# An antibody Fv against a Gluconobacter DUF551 domain-containing protein

Target: MTDPRVEAAARAVKDAMLRQGKSPDAHDLAQAAIKAADVEAWQPIESAPKDGACILVPVKHIGADVVSWHMNGWRETSNGLLMRDQPTHWMPLPPPPVMGECDE

Starting Fv, with heavy (HC) and light (LC) chains each numbered sequentially: VH: EVQLVESGGGLVQPDGSLRLSCAVSGYTKLTWGLSNWIRQTPGKGLEWVASVNFLGTTLYNPSVKGRITISRDGSKNTFYLQMNSLRAEDTAVYYCAKLVLSPDDGQINVWGQGTLVTVSS VL: DIQLTQSPSSLSASVGDRVTITCRASKSDDEDYEDEYNWYQQKPGRAPKLLIYAASNLQSGVPSRFSGSGSGTDFTLTISSLQPEDFATYYCQQRGRHPNTFGQGTKVEIK

In silico complex, binder last:
Amino acid sequence: MTDPRVEAAARAVKDAMLRQGKSPDAHDLAQAAIKAADVEAWQPIESAPKDGACILVPVKHIGADVVSWHMNGWRETSNGLLMRDQPTHWMPLPPPPVMGECDE
Amino acid sequence: EVQLVESGGGLVQPDGSLRLSCAVSGYTKLTWGLSNWIRQTPGKGLEWVASVNFLGTTLYNPSVKGRITISRDGSKNTFYLQMNSLRAEDTAVYYCAKLVLSPDDGQINVWGQGTLVTVSS
Amino acid sequence: DIQLTQSPSSLSASVGDRVTITCRASKSDDEDYEDEYNWYQQKPGRAPKLLIYAASNLQSGVPSRFSGSGSGTDFTLTISSLQPEDFATYYCQQRGRHPNTFGQGTKVEIK
């Protein structure tokens, strides 16, 4: 039985990734993010690494996005654009099953 | 310092194919990178063609969708533009360009010298 | 697509003049991101060189006489005191909305 929170998060992450031209397996990313959230993995953004490592951040609705710190701001990892609304929380990326690499 | 060199340009007949290469040197660390092809025609200026980021995600200008493929090798030292079903309007100087964002100090935005592609009947 | 219109298309100026080039977008960028407008200088036979990124930030190694400003749909490149080496064509680019696009160029000639 699939957790309804996982299904909602998967759809929102998939929609956000597709809107920005990203790789399609958003369900696996969303499922790993929800599992981490069940152990309260969301942390204040002030603790996030600012070394260019990719992190998962919540976005509007029940979704998430992948960002990294470059040039004094959190930027969308796929396009490098500076987020107008900077994230307030983060968690580590789950290991991707078939995604490209993004090291910490 | 980062340097880019294009190769593979030349004369090709309409409906023909051509593969451009961009060799990247002087690049030591990649935390975020975007590899680009931009073309320039006399009198029309610059047109973005395609990009591939460090994760392998590709984007294309709708004007070339379905005829052009950007790719890179696994080492990230070379990336390519495969152009098929070429038309006269594809005649241009093709530049490769690399955008790199650094955590510490601004960006690298470097272009190659360009390679001419001529499509003639 | 966002169309970028530069004004003027060409100009002649003397060394020491203040030069202003505008870039007007047909619509604003995606609201999720800050404006990603760049300015490039291109000399004949050479590739473009980045001058200004993200509307107003001076690229490393670019002389401080170059500056950029603007937001929304109107962006400006200013050369505060034109030098002989500034004879070139200047292009704006937006990267905030797919597909990224360039202006048609502004040719700056020295009298």
């Amino acid at each position: 039985m699939t957790d309804p929170r996982v299904e909602a998060a998967a759809r929102a992450v998939k929609d956000a990734m597709l809107r920005q031209g990203k790789s399609p397996d958003a369900h696996d990313l969303a499922q790993a993010a929800i599992k981490a959230a069940d152990v309260e993995a969301w942390q204040p953004i002030e603790s996030a690494p600012k070394d260019g490592a990719c992190i998962l951040v919540p976005v509007k609705h029940i979704g998430a996005d992948v960002v990294s710190w470059h040039m004094n701001g959190w930027r969308e990892t796929s396009n490098g654009l500076l987020m107008r609304d900077q994230p307030t929380h983060w968690m580590p990326l789950p290991p991707p099953p078939v995604m490209g690499e993004c090291d910490e | 310092e980062v340097q880019l060199v294009e190769s593979g340009g030349g004369l090709v007949q309409p409906d023909g194919s051509l593969r451009l290469s961009c060799a990247v040197s002087g690049y030591t660390k990649l935390t975020w990178g975007l590899s680009n092809w931009i073309r320039q025609t006399p009198g029309k200026g610059l047109e973005w063609v395609a990009s591939v980021n460090f994760l392998g995600t590709t984007l294309y200008n709708p004007s070339v969708k379905g005829r052009i493929t950007i790719s890179r090798d696994g080492s990230k030292n070379t990336f390519y533009l495969q152009m098929n079903s070429l038309r006269a309007e594809d005649t241009a100087v093709y530049y490769c360009a690399k955008l790199v964002l650094s955590p510490d100090d601004g960006q690298i935005n470097v272009w190659g010298q360009g390679t001419l592609v001529t499509v003639s009947s | 697509d966002i169309q970028l219109t530069q004004s003027p298309s060409s100009l002649s100026a003397s060394v020491g003049d203040r030069v202003t080039i505008t870039c007007r977008a047909s619509k604003s960028d995606d609201e999720d991101y800050e404006d990603e407008y760049n300015w490039y200088q291109q000399k004949p036979g050479r590739a473009p060189k980045l001058l200004i990124y993200a509307a107003s930030n001076l690229q490393s190694g670019v002389p401080s006489r170059f500056s950029g400003s603007g937001s929304g749909t109107d962006f400006t490149l200013t050369i505060s005191s034109l030098q002989p080496e500034d004879f070139a064509t200047y292009y704006c680019q937006q990267r905030g909305r797919h597909p990224n696009t360039f202006g048609q160029g502004t040719k700056v000639e020295i009298k």

All structures and binding effects here were predicted rather than measured, and could be mistaken.

## Step 1: HC Ile102 and Tyr106, LC Val33 and Ser95

With isoleucine in place of HC Ser102, tyrosine in place of HC Gly106, valine in place of LC Tyr33 and serine in place of LC Arg95, predicted binding weakened. No reliable pose emerged, and the starting design stayed. Tyr33, in CDR-L1, had lain against target Glu76, Leu81 and Met83, a span valine probably could not cover. Ser102 and Arg95 had hydrogen-bonded to the target's backbone, so several losses were possible.

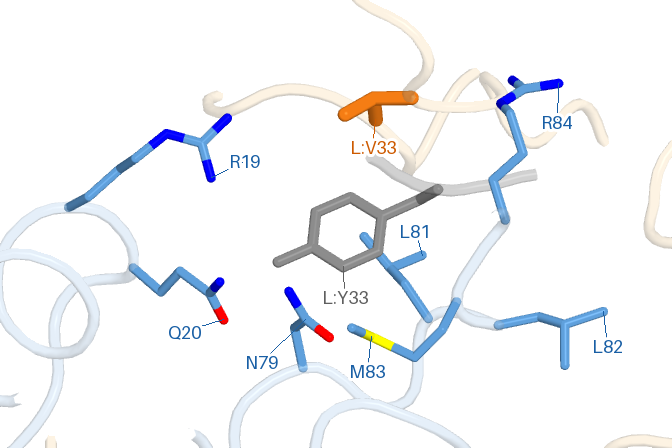
LC valine (orange) in place of Tyr33 (gray), overlaid on the earlier pose near target Leu81 and Met83 (blue). Here and below, any dashes link polar atoms that lie close in one sampled model; the description keeps to bonds found in a majority of the models.

## Step 2: HC Phe107, LC Leu33, Leu34 and Trp36

Given phenylalanine in place of HC Gln107, leucine in place of both LC Tyr33 and Glu34, and tryptophan in place of LC Glu36, the Fv was predicted to bind less readily. Its placement was uncertain, and it was dropped. Glu34 and Glu36 had formed salt bridges with target Arg84 and Arg75, respectively, which hydrophobic side chains cannot do.

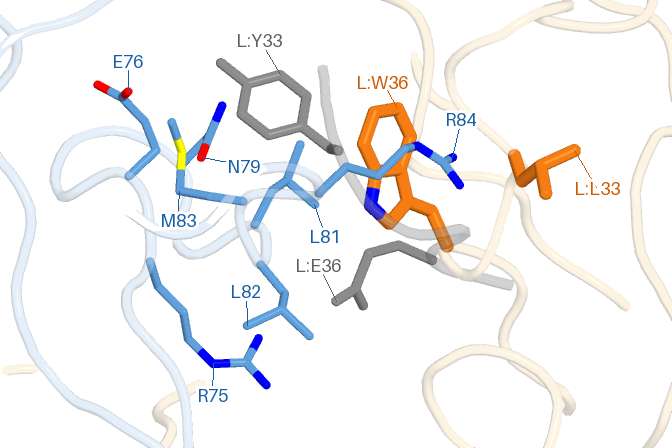
LC Leu33 and Trp36 on the earlier pose, near target Arg75, Leu81 and Met83.

## Step 3: HC Ser31, Gln101 and Glu106

With HC serine in place of Thr31, glutamine in place of Leu101 and glutamate in place of Gly106, the modelled Fv appeared to bind less tightly. It found no dependable pose and was set aside. Leu101, in CDR-H3, had nestled against target His70, Met71 and Gly80, while the other two only grazed the target. A polar amide may have suited that patch poorly.

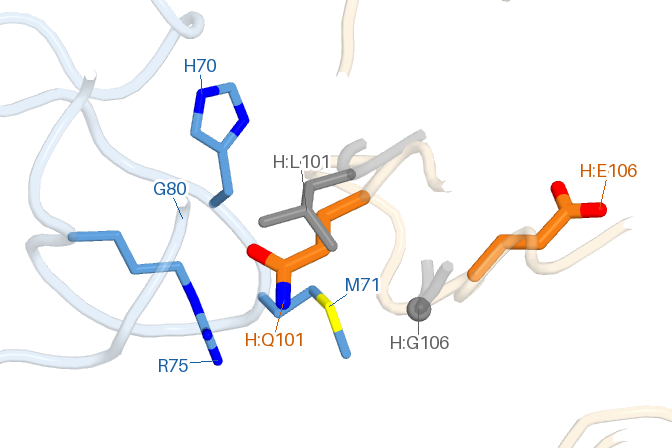
HC Gln101 and Glu106 on the earlier pose, near target His70 and Met71.

## Step 4: HC Lys30, Pro54, Ser57 and Asp106

The variant with HC lysine in place of Leu30, proline in place of Phe54, serine in place of Thr57 and aspartate in place of Gly106 was a better predicted binder than the starting design. All four were kept.

Phe54, in CDR-H2, had contacted target Thr77 and Cys102, whereas proline met Cys102 and Glu104. HC Tyr27 also reached that glutamate, and Lys30 brushed the same acidic tail, where a positive charge may have helped. Ser57 and Asp106 made only glancing contacts, and LC Asp35 lost its salt bridge to target Arg84.

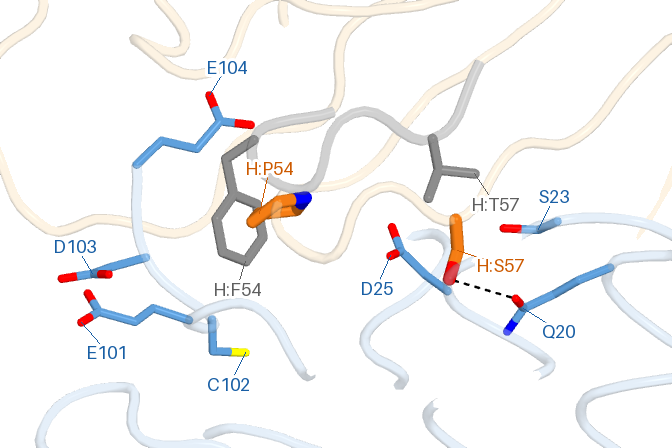
HC Pro54 and Ser57, with target Ser23, Asp25, Cys102 and Glu104.

## Step 5: HC Tyr59 and Gly102

In silico, HC tyrosine in place of Leu59 and glycine in place of Ser102 raised affinity greatly. This became the best design so far.

Leu59 had made no lasting contact, but tyrosine hydrogen-bonded to target Ser78. Ser102 had by now been only skimming target Met71; Gly102 and nearby HC Asp104 both formed backbone hydrogen bonds with it. Glycine's flexibility perhaps let CDR-H3 settle closer, though neither substitution was tried alone. HC Lys76 also gained a salt bridge to target Asp103.

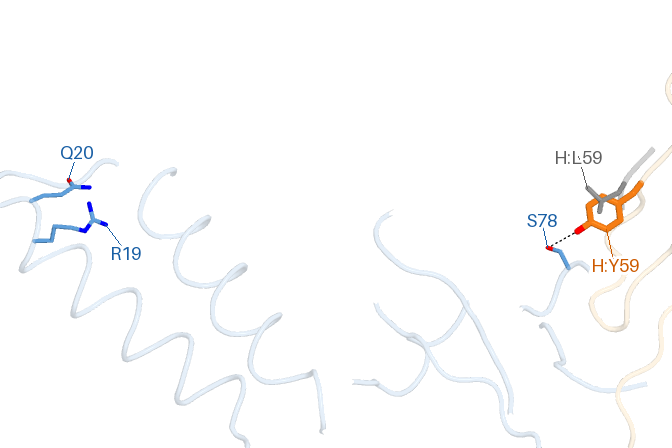
HC tyrosine in place of Leu59, with target Arg19, Gln20 and Ser78.

## Step 6: HC Arg53, LC Asp34

The variant with arginine in place of HC Asn53 and aspartate in place of LC Glu34 lost much of its predicted affinity. It had no convincing pose and was discarded. Asn53 had sat against target Ser78, where arginine may have been too bulky. Glu34 had bonded backbone to backbone with target Leu82 and leaned on Arg84, and aspartate kept the charge with less reach.

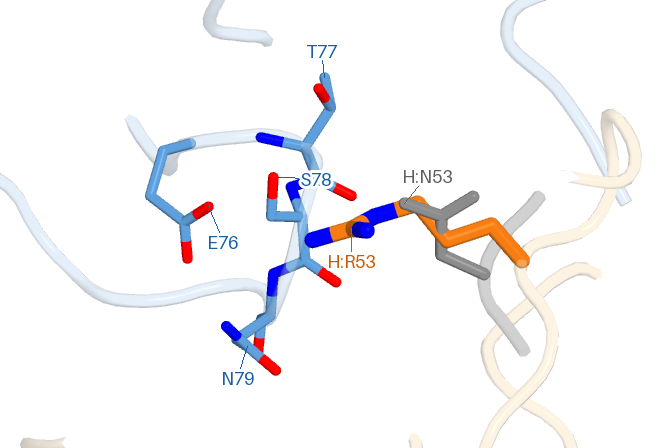
HC Arg53 on the earlier pose, near target Thr77 and Ser78.

## Step 7: HC Tyr31, LC Ala29

With tyrosine in place of HC Thr31 and alanine in place of LC Asp29, predicted binding held about steady. Position 31 went from light contact with the target's tail to a backbone hydrogen bond with its Glu104, but the HC Lys76 salt bridge disappeared, possibly cancelling the gain. Position 29 had no consistent contact either way. Neither substitution was kept.

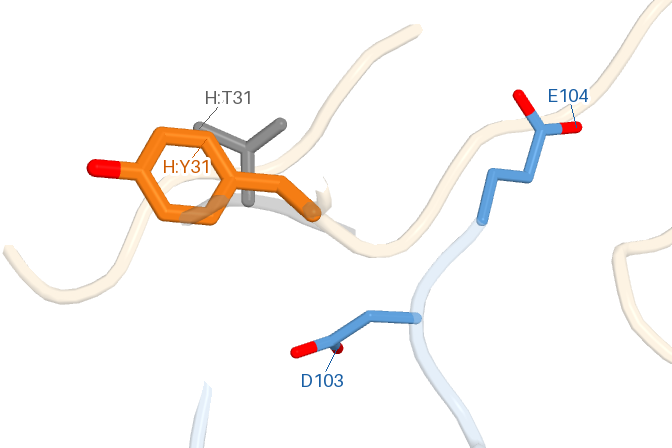
HC tyrosine in place of Thr31, with target Asp103 and Glu104.

## Step 8: HC Gly35, Asn54 and Asn59, LC Met33

Given HC glycine in place of Ser35, asparagine in place of both HC Pro54 and Tyr59, and methionine in place of LC Tyr33, the Fv was predicted to bind far less readily. No trustworthy pose remained, and the variant was dropped. Tyr33 had by then added a hydrogen bond to target Asp65, and methionine offered neither ring nor hydroxyl. The contacts of Pro54 with target Glu104 and Tyr59 with target Ser78 were also at stake.

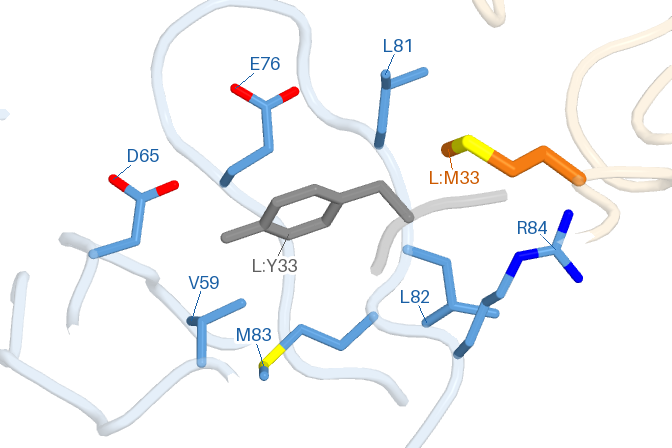
LC Met33 on the earlier pose, near target Asp65, Glu76, Leu81 and Met83.

## Step 9: HC Phe59, LC Leu31

With phenylalanine in place of HC Tyr59 and leucine in place of LC Glu31, the modelled Fv appeared to bind about as tightly. Both traded hydrogen bonds for packing alone, Phe59 against target Ser78 and Leu31 against target His61, and the HC Lys76 salt bridge again vanished. These bonds therefore seemed dispensable, but the best design so far stayed unchanged.

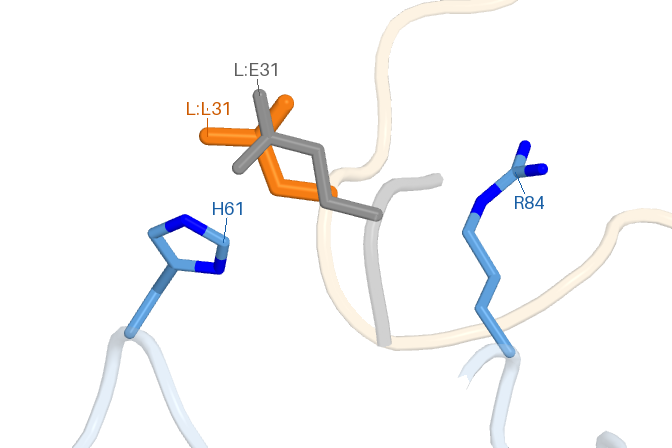
LC leucine in place of Glu31 near target His61 and Arg84, with the earlier binder overlaid on the new pose.

## Step 10: HC Leu106, LC Asn33, Trp34 and Lys97

The variant with leucine in place of HC Asp106, and LC asparagine in place of Tyr33, tryptophan in place of Glu34 and lysine in place of Arg97, was a far worse predicted binder than the best design so far. It could not be placed reliably and was discarded. Asp106 and Arg97 had been marginal contacts, so the likelier cause was disturbing the CDR-L1 pair that held target Leu81 through Arg84.

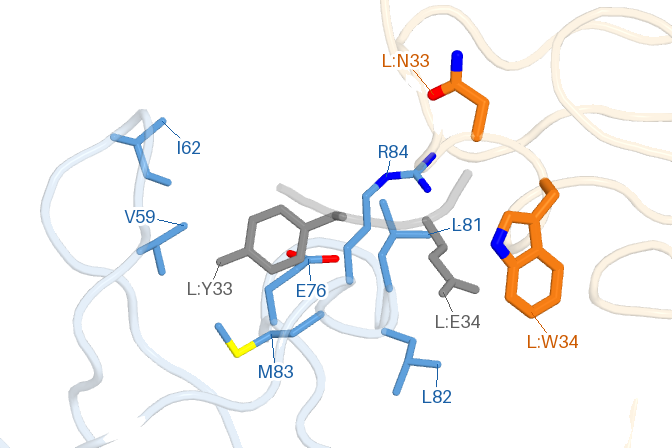
LC Asn33 and Trp34 on the earlier pose, near target Leu81 through Arg84.

## Step 11: HC His33 and Asn105, LC Asn97

In silico, histidine in place of HC Gly33 and asparagine in place of both HC Asp105 and LC Arg97 lowered affinity, and none was kept. Asp105 had hydrogen-bonded to target Asn72, which the neutral amide only brushed. Positions 33 and 97 lost their faint contacts with target Glu104 and Leu81. LC Glu34 regained a salt bridge to target Arg84, apparently too little to offset these and other losses.

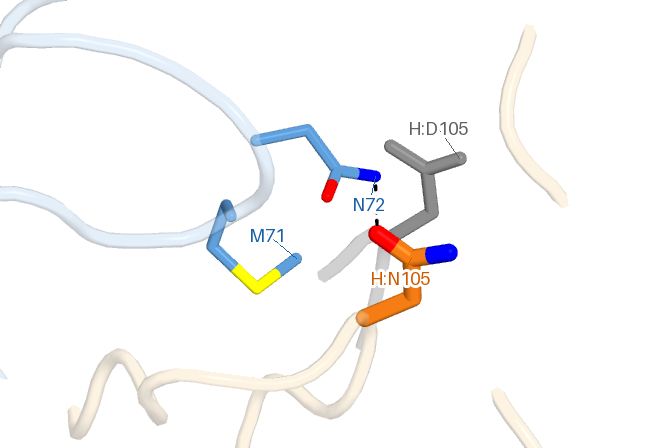
HC asparagine in place of Asp105, with target Met71 and Asn72.

## Step 12: HC Ser31, Thr103 and Arg107

The variant with HC serine in place of Thr31, threonine in place of Pro103 and arginine in place of Gln107 gained predicted affinity and became the best design so far.

Pro103 had hardly touched target Met71, whereas threonine rested on target Asp51, and HC Leu101 gained a backbone hydrogen bond to target His70. Removing proline's constraint may have let CDR-H3 adjust. Arg107 lay on Met71 as glutamine had. Ser31 just reached His70, and its presence here suggested it had not been the main problem in step 3.

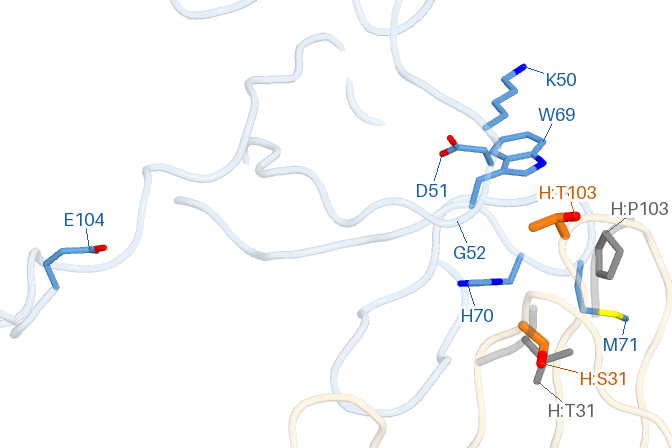
HC Thr103 and Ser31, with target Asp51, His70 and Met71.

## Step 13: HC Ala34, LC Gly99

With alanine in place of HC Leu34 and glycine in place of LC Pro99, predicted binding improved, and both were kept. Their own contacts did not explain it: Leu34 had only grazed target Ser78, and neither new residue engaged the target. The effect was presumably indirect. HC Thr103 now met target His70, and LC Glu31 and Tyr33 hydrogen-bonded to target His61 and Arg84, respectively, while HC Asn53 let go of target Ser78.

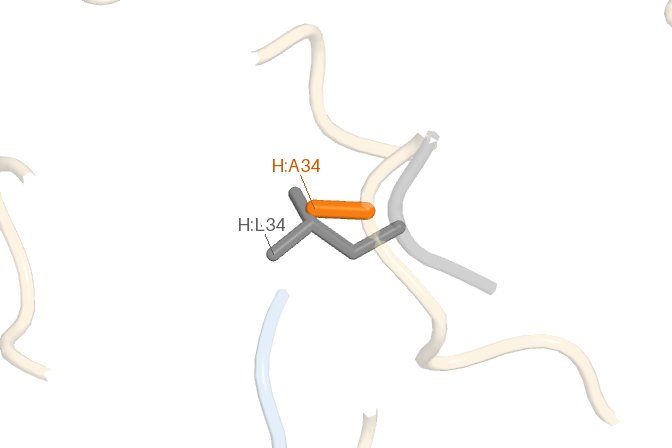
HC alanine in place of Leu34, with the earlier binder overlaid on the new pose and no target residue close enough to draw.

## Step 14: HC Ser101, LC Ile96 and Pro97

Given serine in place of HC Leu101, isoleucine in place of LC Gly96 and proline in place of LC Arg97, the Fv was predicted to bind less readily, and the variant was dropped.

Arg97, in CDR-L3, had by now formed salt bridges with target Asp65 and Glu76; proline gave these up and lay against target Leu81. Serine kept little of leucine's contact with target Met71, echoing the polar substitution in step 3. The pose shifted, and a new backbone hydrogen bond from Ile96 to target Asn79 evidently did not compensate.

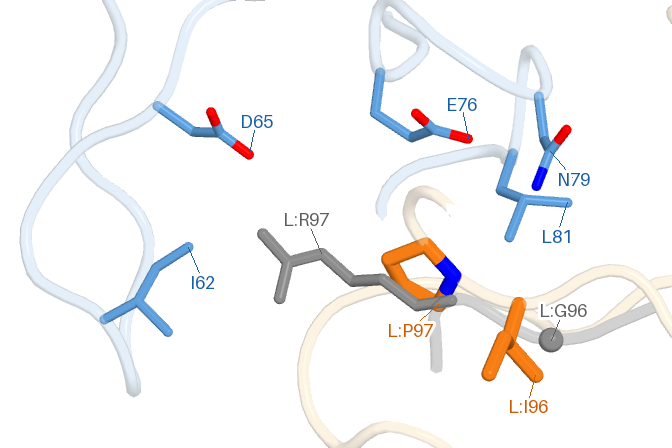
LC Pro97 and Ile96, with target Asp65, Glu76, Asn79 and Leu81.

## Step 15: LC Gln33 and Trp95

With LC glutamine in place of Tyr33 and tryptophan in place of Arg95, the modelled Fv appeared to bind far less tightly. It had no credible pose and was discarded. Tyr33 had covered target Ile62, Glu76, Leu81 and Met83 while hydrogen-bonding to Asp65, a combination glutamine was unlikely to match. Tryptophan probably could not reproduce Arg95's bond to the backbone of target Asn79.

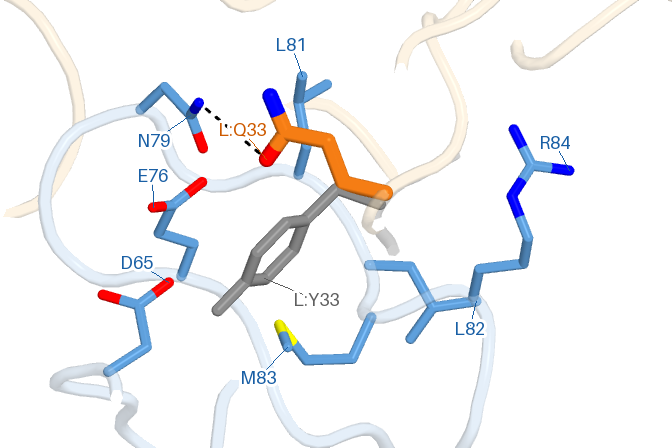
LC Gln33 on the earlier pose, near target Asp65, Glu76, Leu81 and Met83.

## The final design and what the target wants

The best design overall came from step 13 and carried the substitutions of steps 4, 5, 12 and 13. It was predicted to bind far better than the start, with a confidently modelled interface.

Final Fv: VH: EVQLVESGGGLVQPDGSLRLSCAVSGYTKKSWGASNWIRQTPGKGLEWVASVNPLGSTYYNPSVKGRITISRDGSKNTFYLQMNSLRAEDTAVYYCAKLVLGTDDDRINVWGQGTLVTVSS VL: DIQLTQSPSSLSASVGDRVTITCRASKSDDEDYEDEYNWYQQKPGRAPKLLIYAASNLQSGVPSRFSGSGSGTDFTLTISSLQPEDFATYYCQQRGRHGNTFGQGTKVEIK

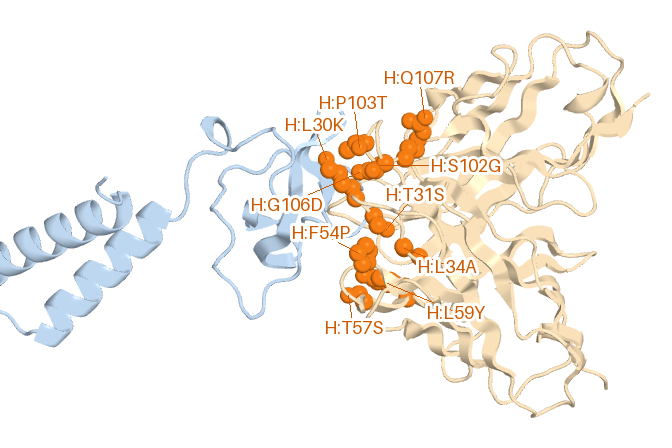
The final complex, with the target pale blue, the binder pale orange and side chains that differ from the start as orange spheres.

The predictions favored keeping LC residues 30 to 34, whose backbone bonded to target Leu82 and Arg84 while Glu31 and Asp32 met target His61. At the center, Tyr33 supplied a ring for the hydrophobic patch and a hydroxyl for target Asp65. Every variant replacing Tyr33 or Glu34 lost a reliable pose, although neither was changed alone. CDR-L3 seemed to need arginine at 95, for the backbone of target Asn79, and at 97, for target Asp65 and Glu76.

On the HC, the models favored a hydrophobic Leu101 against target Met71, with small Gly102 and Thr103 beside it, Leu55 against target Ser78, and an aromatic residue at 59. Trp32, never varied, covered target His70, Arg75, Asn79 and Gly80 and bonded to the backbone of Thr77. The predictions argued against polar residues at HC 101, nonaromatic ones at LC 33, and giving up LC Glu34 or either CDR-L3 arginine.